# Replacements in a nanobody designed against ErpA

The target was the iron-sulfur cluster insertion protein ErpA from Alphaproteobacteria.

Target sequence: MVKISFDLPTEEQKTETASTQQLLLTERAAKRILHIMQKKDEDHLQLRLSVQGGGCSGYSYIFKLTTEQKADDIIIQHESTPDAKVVVDPMSFNYLKGSTIDFEETLEVSQFVVNNPNATSSCGCGSSFSL

Starting nanobody (VHH), numbered sequentially along the chain: DVQLVESGGGSVQAGGSLRLSCAASGKTSDFFMMGWFRQAPGKEREGVAAGELIDGRTYYADSVKGRFTVSLDNAENTVYLQMNSLKPEDTALYYCAASDLPGAYPGDSSGYDYWGQGTQVTVSS

Backbone model:
């Protein structure tokens, strides 16, 4: 039996039976989501992260804003900014477990990134990886 | 339904200047980034410059840094590309593009969902 918990909105530090331990959201990325929500004056926006087949390395990460949440979505938050939410469908979550969602801002780039220790390669086209 | 319409292209001698404009219409409030791409015949389309609409950050390809300036007029839903010190290598069809994807990489054309038809820039020796 799969032990999946759909959750209490604020609990990032439950035991390892909670899914939040397997896919993390950094404070920096959560603050960026909150900033976007504030700039757009949309307090129901969530960041959807999906994994799709395709791309140079076999899979791609896709980020989209949405107000829709499905019953089986996994919700990822950072405790310091609980209003900022990432939602992930269960199939995509299987490719993402062990990963960290971060936000990269340098002189050259401003983007959400996935740091996936399970990825064996990436390509020069950006958001692609293989397992 | 979103439309992007470029203008300002033309022919100029090397060392000259042009200013491109791109007017966006339709549902533009969701945009996160607007930018410029170019494609010379027989070459891949490449990113030139982009402006991020949340905080106004700008990004440039190395080949155009210091010569090109992107600017945004949110009130008019318009992005501009001021091109100075033009070189024959800048000859290309220039496209305006917009993204409603948060965190789209500025130079990655796959992150842009909306495209204009392009305006030709020709720089003669």
């Amino acid at each position: 039996m799969v032990k999946i918990s759909f959750d209490l909105p604020t609990e990032e530090q439950k035991t390892e039976t909670a899914s939040t331990q397997q896919l993390l959201l950094t404070e920096r990325a959560a603050k960026r989501i909150l900033h976007i929500m504030q700039k757009k004056d949309e307090d129901h926006l969530q960041l959807r992260l999906s994994v799709q087949g395709g791309g140079c390395s076999g899979y791609s990460y896709i980020f989209k804003l949405t107000t829709e949440q499905k019953a089986d979505d996994i919700i990822i938050q950072h405790e310091s900014t609980p209003d900022a939410k990432v939602v992930v469908d269960p199939m995509s979550f299987n490719y993402l477990k062990g990963s960290t969602i971060d936000f990269e801002e340098t002189l050259e780039v401003s983007q959400f990134v996935v740091n996936n220790p399970n990825a064996t390669s990436s390509c020069g086209c950006g958001s692609s990886f293989s397992l | 339904d979103v439309q992007l319409v470029e203008s300002g292209g033309g022919s100029v001698q090397a060392g000259g200047s042009l200013r491109l404009s791109c007017a966006a219409s339709g549902k533009t409030s969701d945009f996160f980034m607007m930018g410029w791409f170019r494609q010379a015949p027989g070459k891949e389309r490449e990113g030139v410059a982009a402006g991020e609409l949340i905080d106004g950050r700008t990004y440039y390809a190395d080949s155009v840094k210091g010569r090109f300036t992107v600017s945004l007029d949110n009130a008019e839903n318009t992005v501009y590309l001021q091109m100075n010190s033009l070189k024959p290598e800048d000859t290309a069809l220039y496209y305006c593009a917009a993204s409603d994807l948060p965190g789209a990489y500025p130079g990655d054309s796959s992150g842009y969902d909306y495209w204009g038809q392009g305006t030709q820039v020709t720089v003669s020796s």

All structures and binding changes described here were predicted by computation, and none was measured in the laboratory.

## Trial 1: F32W and R57S

Replacing F32 in CDR1 and R57 in CDR2 seemed to hurt predicted binding. Neither the variant nor the starting design could be placed reliably on ErpA, so no contacts explained the decline. The starting design remained the baseline, the best design so far.

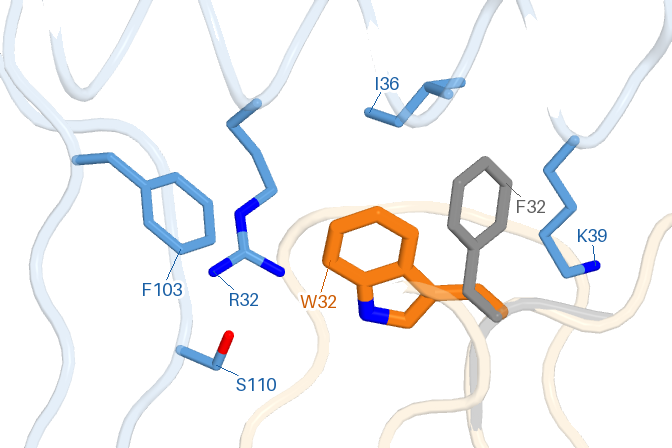
F32W near target R32, I36 and K39, with the old binder laid onto the new pose (old side chain gray, new orange, target residues blue). Only one of the repeated predictions is pictured each time, with dashes for its possible hydrogen bonds; a bond that most other predictions lack is treated as absent in the text.

## Trial 2: S110R

The S110R replacement in the binder's CDR3 left predicted affinity about the same. The arginine found no consistent partner on the target, and the baseline was kept.

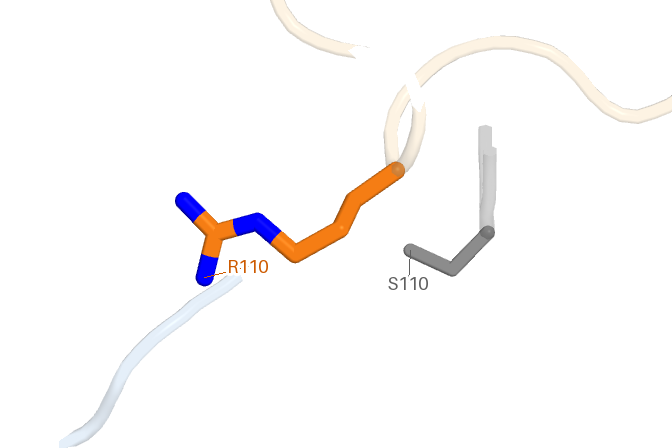
S110R, with no target residue close enough to draw.

## Trial 3: S110R, G111Y and D113E

This triple CDR3 variant was expected to bind far more strongly and became the baseline. A defined pose emerged, in which R110 grazed target C125, Y111 grazed C125 and S127, and E113 just reached K64. Such light contacts hardly explained the gain. Since S110R alone had made little difference, at least one of the other replacements was probably needed.

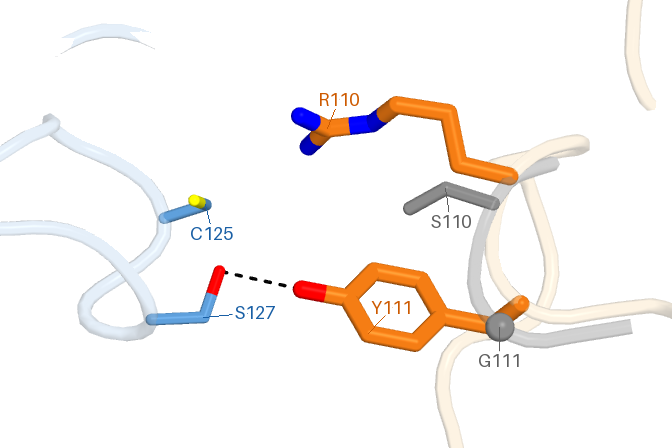
G111Y and S110R with target C125 and S127.

## Trial 4: P102V

For P102V in CDR3, the takeaway was improved predicted binding, and the variant became the baseline. Proline had rested against target F63 and F112. Valine kept both, added L47, K64 and L65, and formed a backbone hydrogen bond with F63. Valine suits an extended backbone and has the amide hydrogen that proline lacks, which probably let the loop pair with the target strand while covering its hydrophobic residues.

The pose also shifted. Binder D30 settled against target L65 and T66, and F31 gained a backbone hydrogen bond to K40. Binder F32 left target I36 and K40, and E52 lost its salt bridge with target R32.

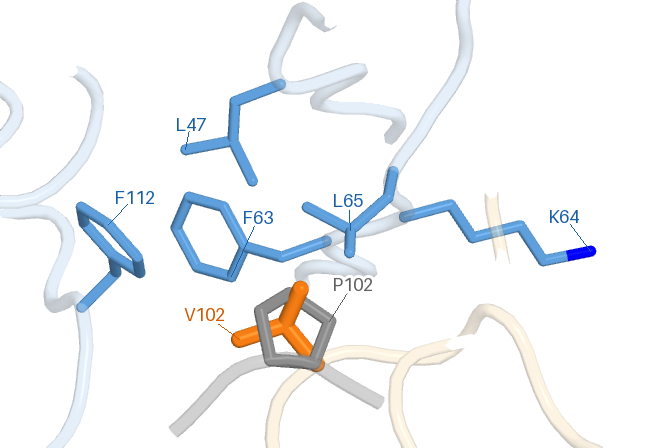
P102V with target L47, F63, K64, L65 and F112.

## Trial 5: F31D and D100V

Carrying F31D in CDR1 and D100V in CDR3, the nanobody was predicted to be a far weaker binder, and both were discarded. Position 31 retained its backbone hydrogen bond to target K40. Position 100 still lay against target K64 and paired with the L65 backbone. These unchanged contacts neither explained the loss nor showed which replacement caused it.

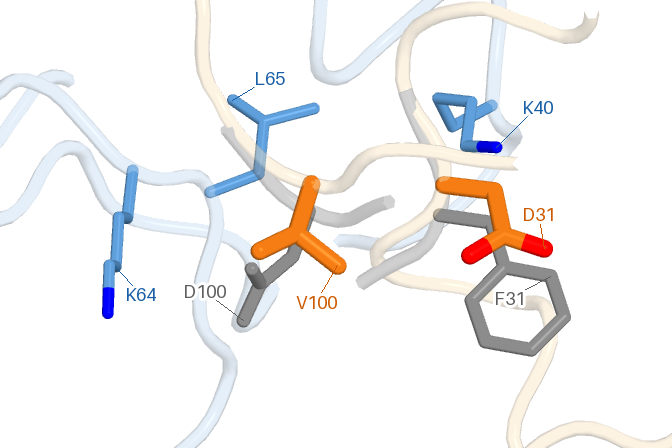
D100V and F31D with target K40, K64 and L65.

## Trial 6: V102K

With V102K engineered into CDR3, the nanobody was modelled as a far looser partner for ErpA. Valine had sat among target L47, F63, K64, L65 and F112, whereas the lysine variant had no reliable pose. A long, charged side chain was probably a poor match for this largely hydrophobic site. V102 was retained.

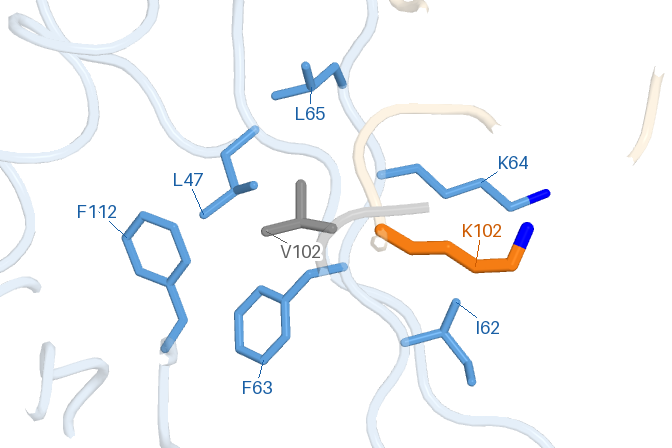
V102K laid onto the earlier design's pose, with target L47, F63, L65 and F112.

## Trial 7: S29P

The S29P replacement in CDR1 appeared to weaken predicted binding and was dropped. Serine had made a backbone hydrogen bond to target K40 and rested against E42, but proline held no stable contact. Its rigid ring may have reshaped the loop. Binder D30 moved from target T66 toward L45 and the like-charged E42, while F32 lost target L65 and V102 lost K64. A new hydrogen bond from binder N74 to the target's K39 backbone evidently did not compensate.

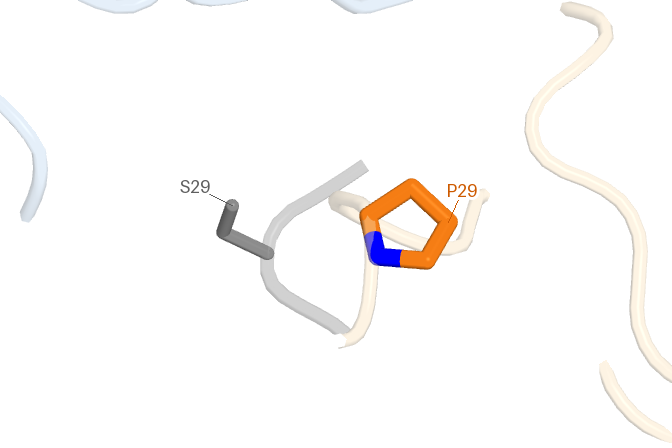
S29P with the old binder laid onto the new pose and no target residue close enough to draw.

## Trial 8: K27N and S29K

This CDR1 pair compromised predicted affinity and was not kept. K27 had formed a hydrogen bond with target T67 and a salt bridge with E68, and the shorter, neutral asparagine made neither. K29 preserved the serine's contacts and added a salt bridge with target E42. The loss at position 27 may have outweighed that gain, although neither replacement was tested alone.

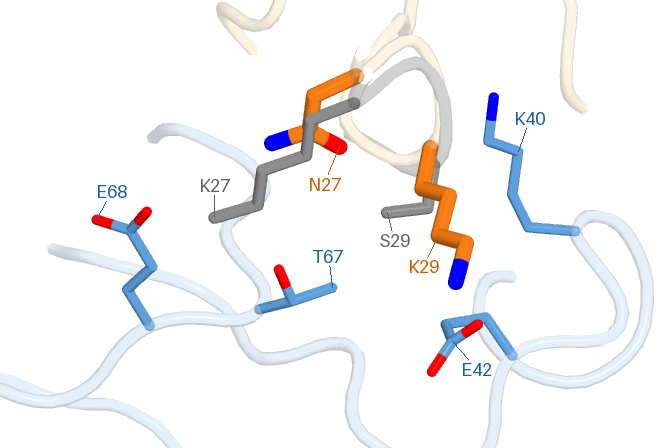
S29K and K27N with target K40, E42, T67 and E68.

## Trial 9: D30E, F31M and D55N

The variant with D30E and F31M in CDR1 and D55N in CDR2 was expected to bind more weakly than the baseline, which stood. E30 kept the aspartate's contacts with target T66 and the T67 backbone and added another hydrogen bond to T67, but lost L65. M31 preserved the backbone bond to target K40. D55 had made a salt bridge with target R32 and a hydrogen bond with H35, whereas N55 only hydrogen-bonded to R32. Losing that charge pair was a plausible cause, though it was not isolated.

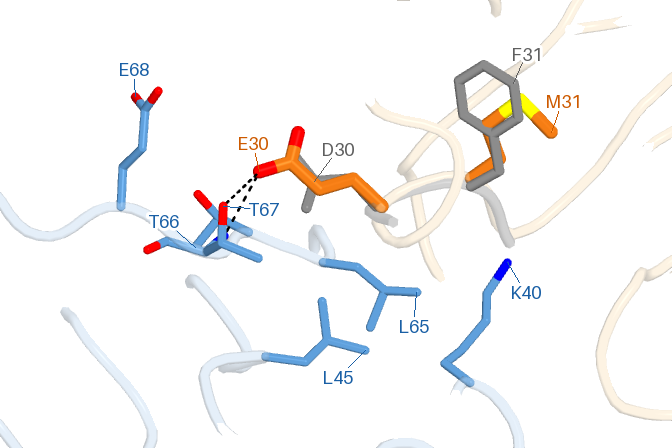
D30E and F31M with target K40, L65, T66 and T67.

## Trial 10: E113D

For E113D in CDR3, predicted binding held steady. Both acidic side chains only brushed target K64, so their length seemed to matter little. The baseline kept E113. This reversion also suggested that trial 3 owed more to G111Y, perhaps together with S110R, although the background had since changed.

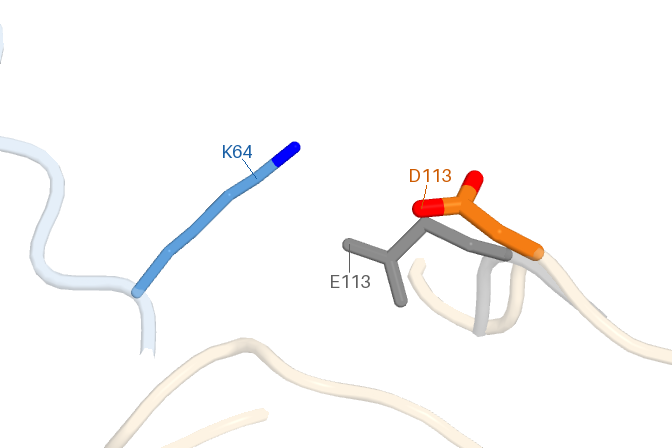
E113D with target K64.

## Trial 11: D55R

Carrying D55R in CDR2, the nanobody was computed to be a far weaker binder and was set aside. The aspartate had engaged helical target residues R32 and H35, while the arginine variant could not be positioned with confidence. Charge reversal probably turned attraction to R32 into repulsion, consistent with the decline when D55N was among the replacements.

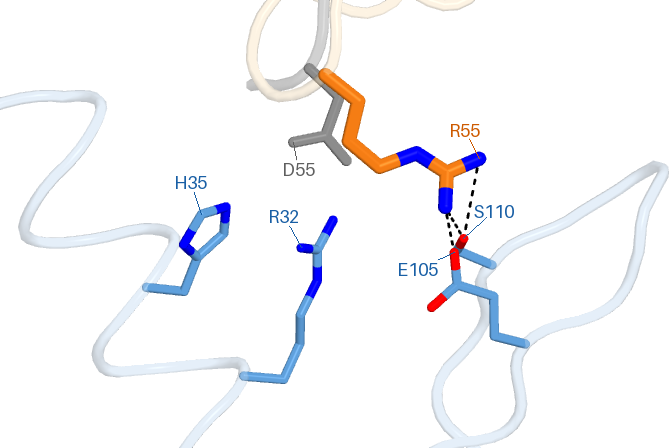
D55R with target R32, H35, E105 and S110.

## Trial 12: L101F

With L101F introduced into CDR3, the nanobody was predicted to be an essentially unchanged partner. Leucine had lain against target K64, and the larger ring also reached I62. Binder Y105 and P106 gained contact with target F129 as well. The additional packing brought no clear benefit, and L101 stayed.

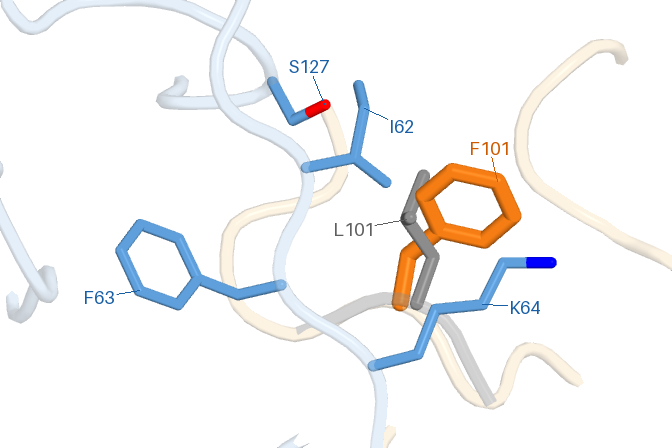
L101F with target I62, F63, K64 and S127.

## Trial 13: D30S

The D30S replacement in CDR1 seemed to help predicted binding, and the variant became the baseline. Serine kept the aspartate's contact with target L65 but gave up T66 and the hydrogen bond to the T67 backbone. Binder D100 also stopped packing against target K64. These losses did not explain the gain. A small, neutral residue may simply have fitted better than an acid between hydrophobic L65 and the target's acidic loop residues.

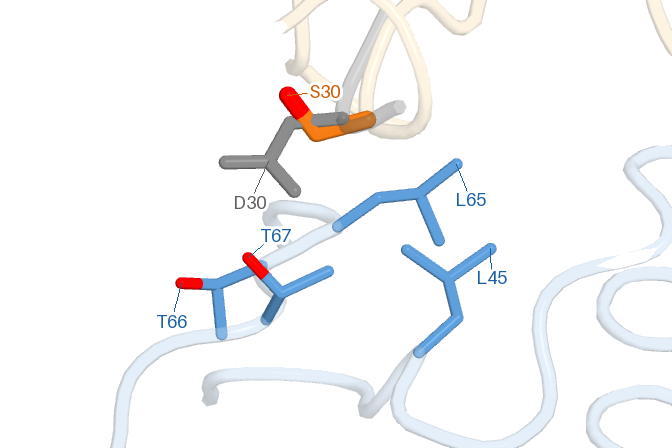
D30S with target L45, L65, T66 and T67.

## Trial 14: G103T

The G103T replacement in the binder's CDR3 spared predicted affinity. Neither glycine nor threonine touched the target consistently. Binder D100 regained contact with target K64 without evident benefit, and the baseline was unchanged.

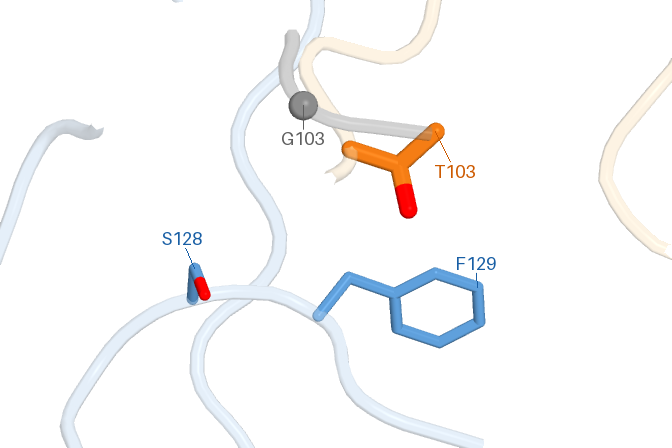
G103T with target S128 and F129.

## Trial 15: F31L and D100L

The variant with leucine at both positions was expected to bind more weakly and was discarded. As in trial 5, CDR1 position 31 kept its backbone bond to target K40, and CDR3 position 100 kept its bond to L65. The contacts again offered no explanation. The original side chains may have supported the loop shapes, or D100 may have benefited from the nearby positive charge of target K64.

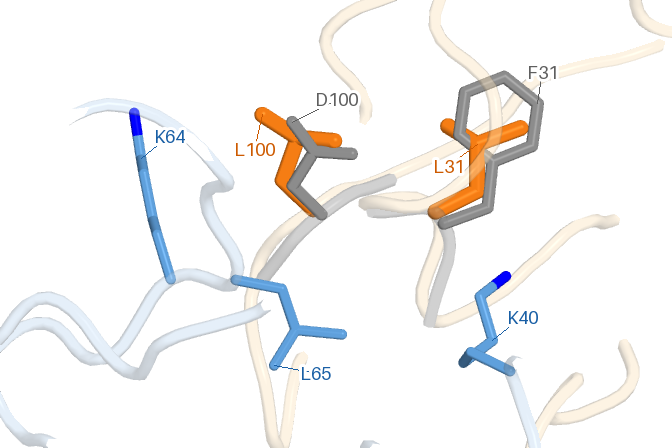
D100L and F31L with target K40, K64 and L65.

## Trial 16: I54Y, V102W and P106R

For I54Y in CDR2 with V102W and P106R in CDR3, predicted binding deteriorated sharply, and the baseline stood. No reliable pose remained. I54 had packed against target I36, K39 and K40, V102 had occupied the site around F63, L65 and F112, and P106 had lacked a consistent contact. Bulky aromatic rings may have crowded either packing site, but no single replacement could be blamed.

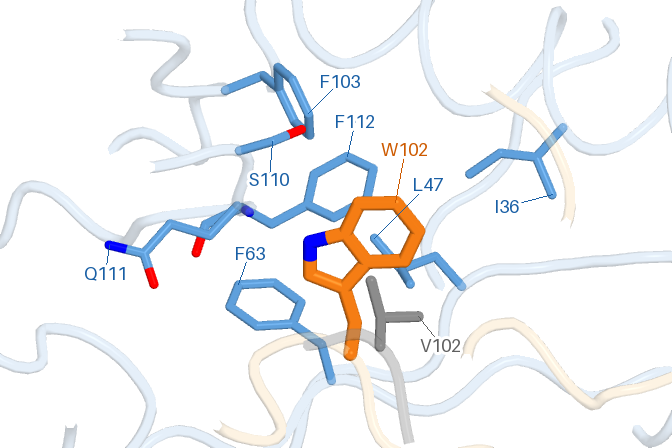
V102W with target I36, L47, F63, F103 and F112.

## Trial 17: I54V and L101I

Carrying I54V in CDR2 and L101I in CDR3, the nanobody was predicted to be a stronger binder and became the baseline. The smaller V54 retained contact with target I36, K39 and K40. Where L101 had packed against target K64, I101 lightly touched I62, F63 and K64. Binder S29 regained its backbone hydrogen bond to target K40. A subtly better fit was plausible, but the two contributions could not be separated.

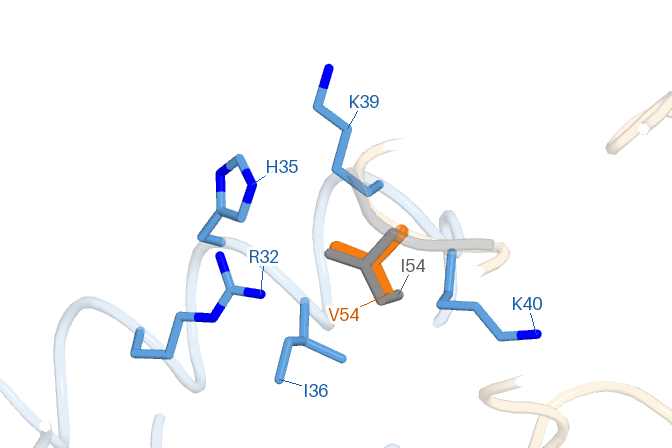
I54V with target R32, H35, I36, K39 and K40.

## Best design and target preferences

The trial 17 variant was the best overall, with a confidently modelled interface and far stronger predicted binding than the start. It carried D30S, I54V, L101I, P102V, S110R, G111Y and D113E.

Final sequence: DVQLVESGGGSVQAGGSLRLSCAASGKTSSFFMMGWFRQAPGKEREGVAAGELVDGRTYYADSVKGRFTVSLDNAENTVYLQMNSLKPEDTALYYCAASDIVGAYPGDSRYYEYWGQGTQVTVSS

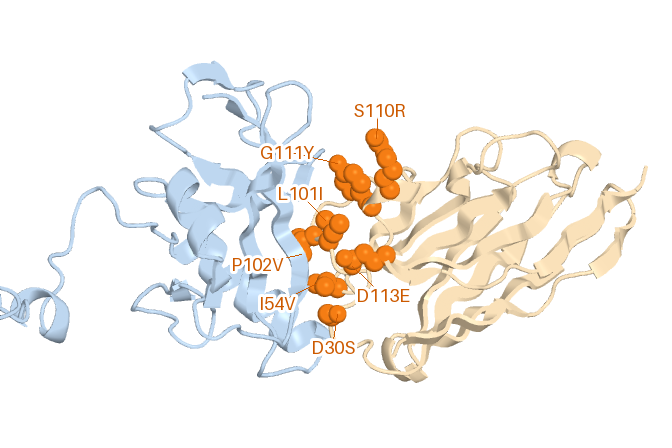
The final complex, with the target pale blue, the binder pale orange and side chains that differ from the start as orange spheres.

Along the target strand, the predictions favored a compact hydrophobic residue at binder position 102, with valine packing against target L47, L65 and F112. The backbones of binder V102 and D100 paired with target F63 and L65, respectively. Binder E113 formed a salt bridge with target K64 in the final model, although aspartate had served about as well earlier. Y111 and R110 were part of the large early gain, despite little direct contact.

At the target helix, the predictions favored an acid at binder position 55, facing R32 and H35, and a modest aliphatic residue at 54, against I36, K39 and K40. In CDR1, they favored small, neutral S30 beside target L65, which binder F32 also contacted, and backbone hydrogen bonds from S29 and F31 to target K40.

The predictions argued against proline at binder position 29, proline or lysine at 102, and arginine at 55. Evidence against aromatic residues at 54 and 102, and against replacing K27, F31 or D100, was less certain because it came only from combined replacements. Additional contacts alone did not ensure better predicted binding.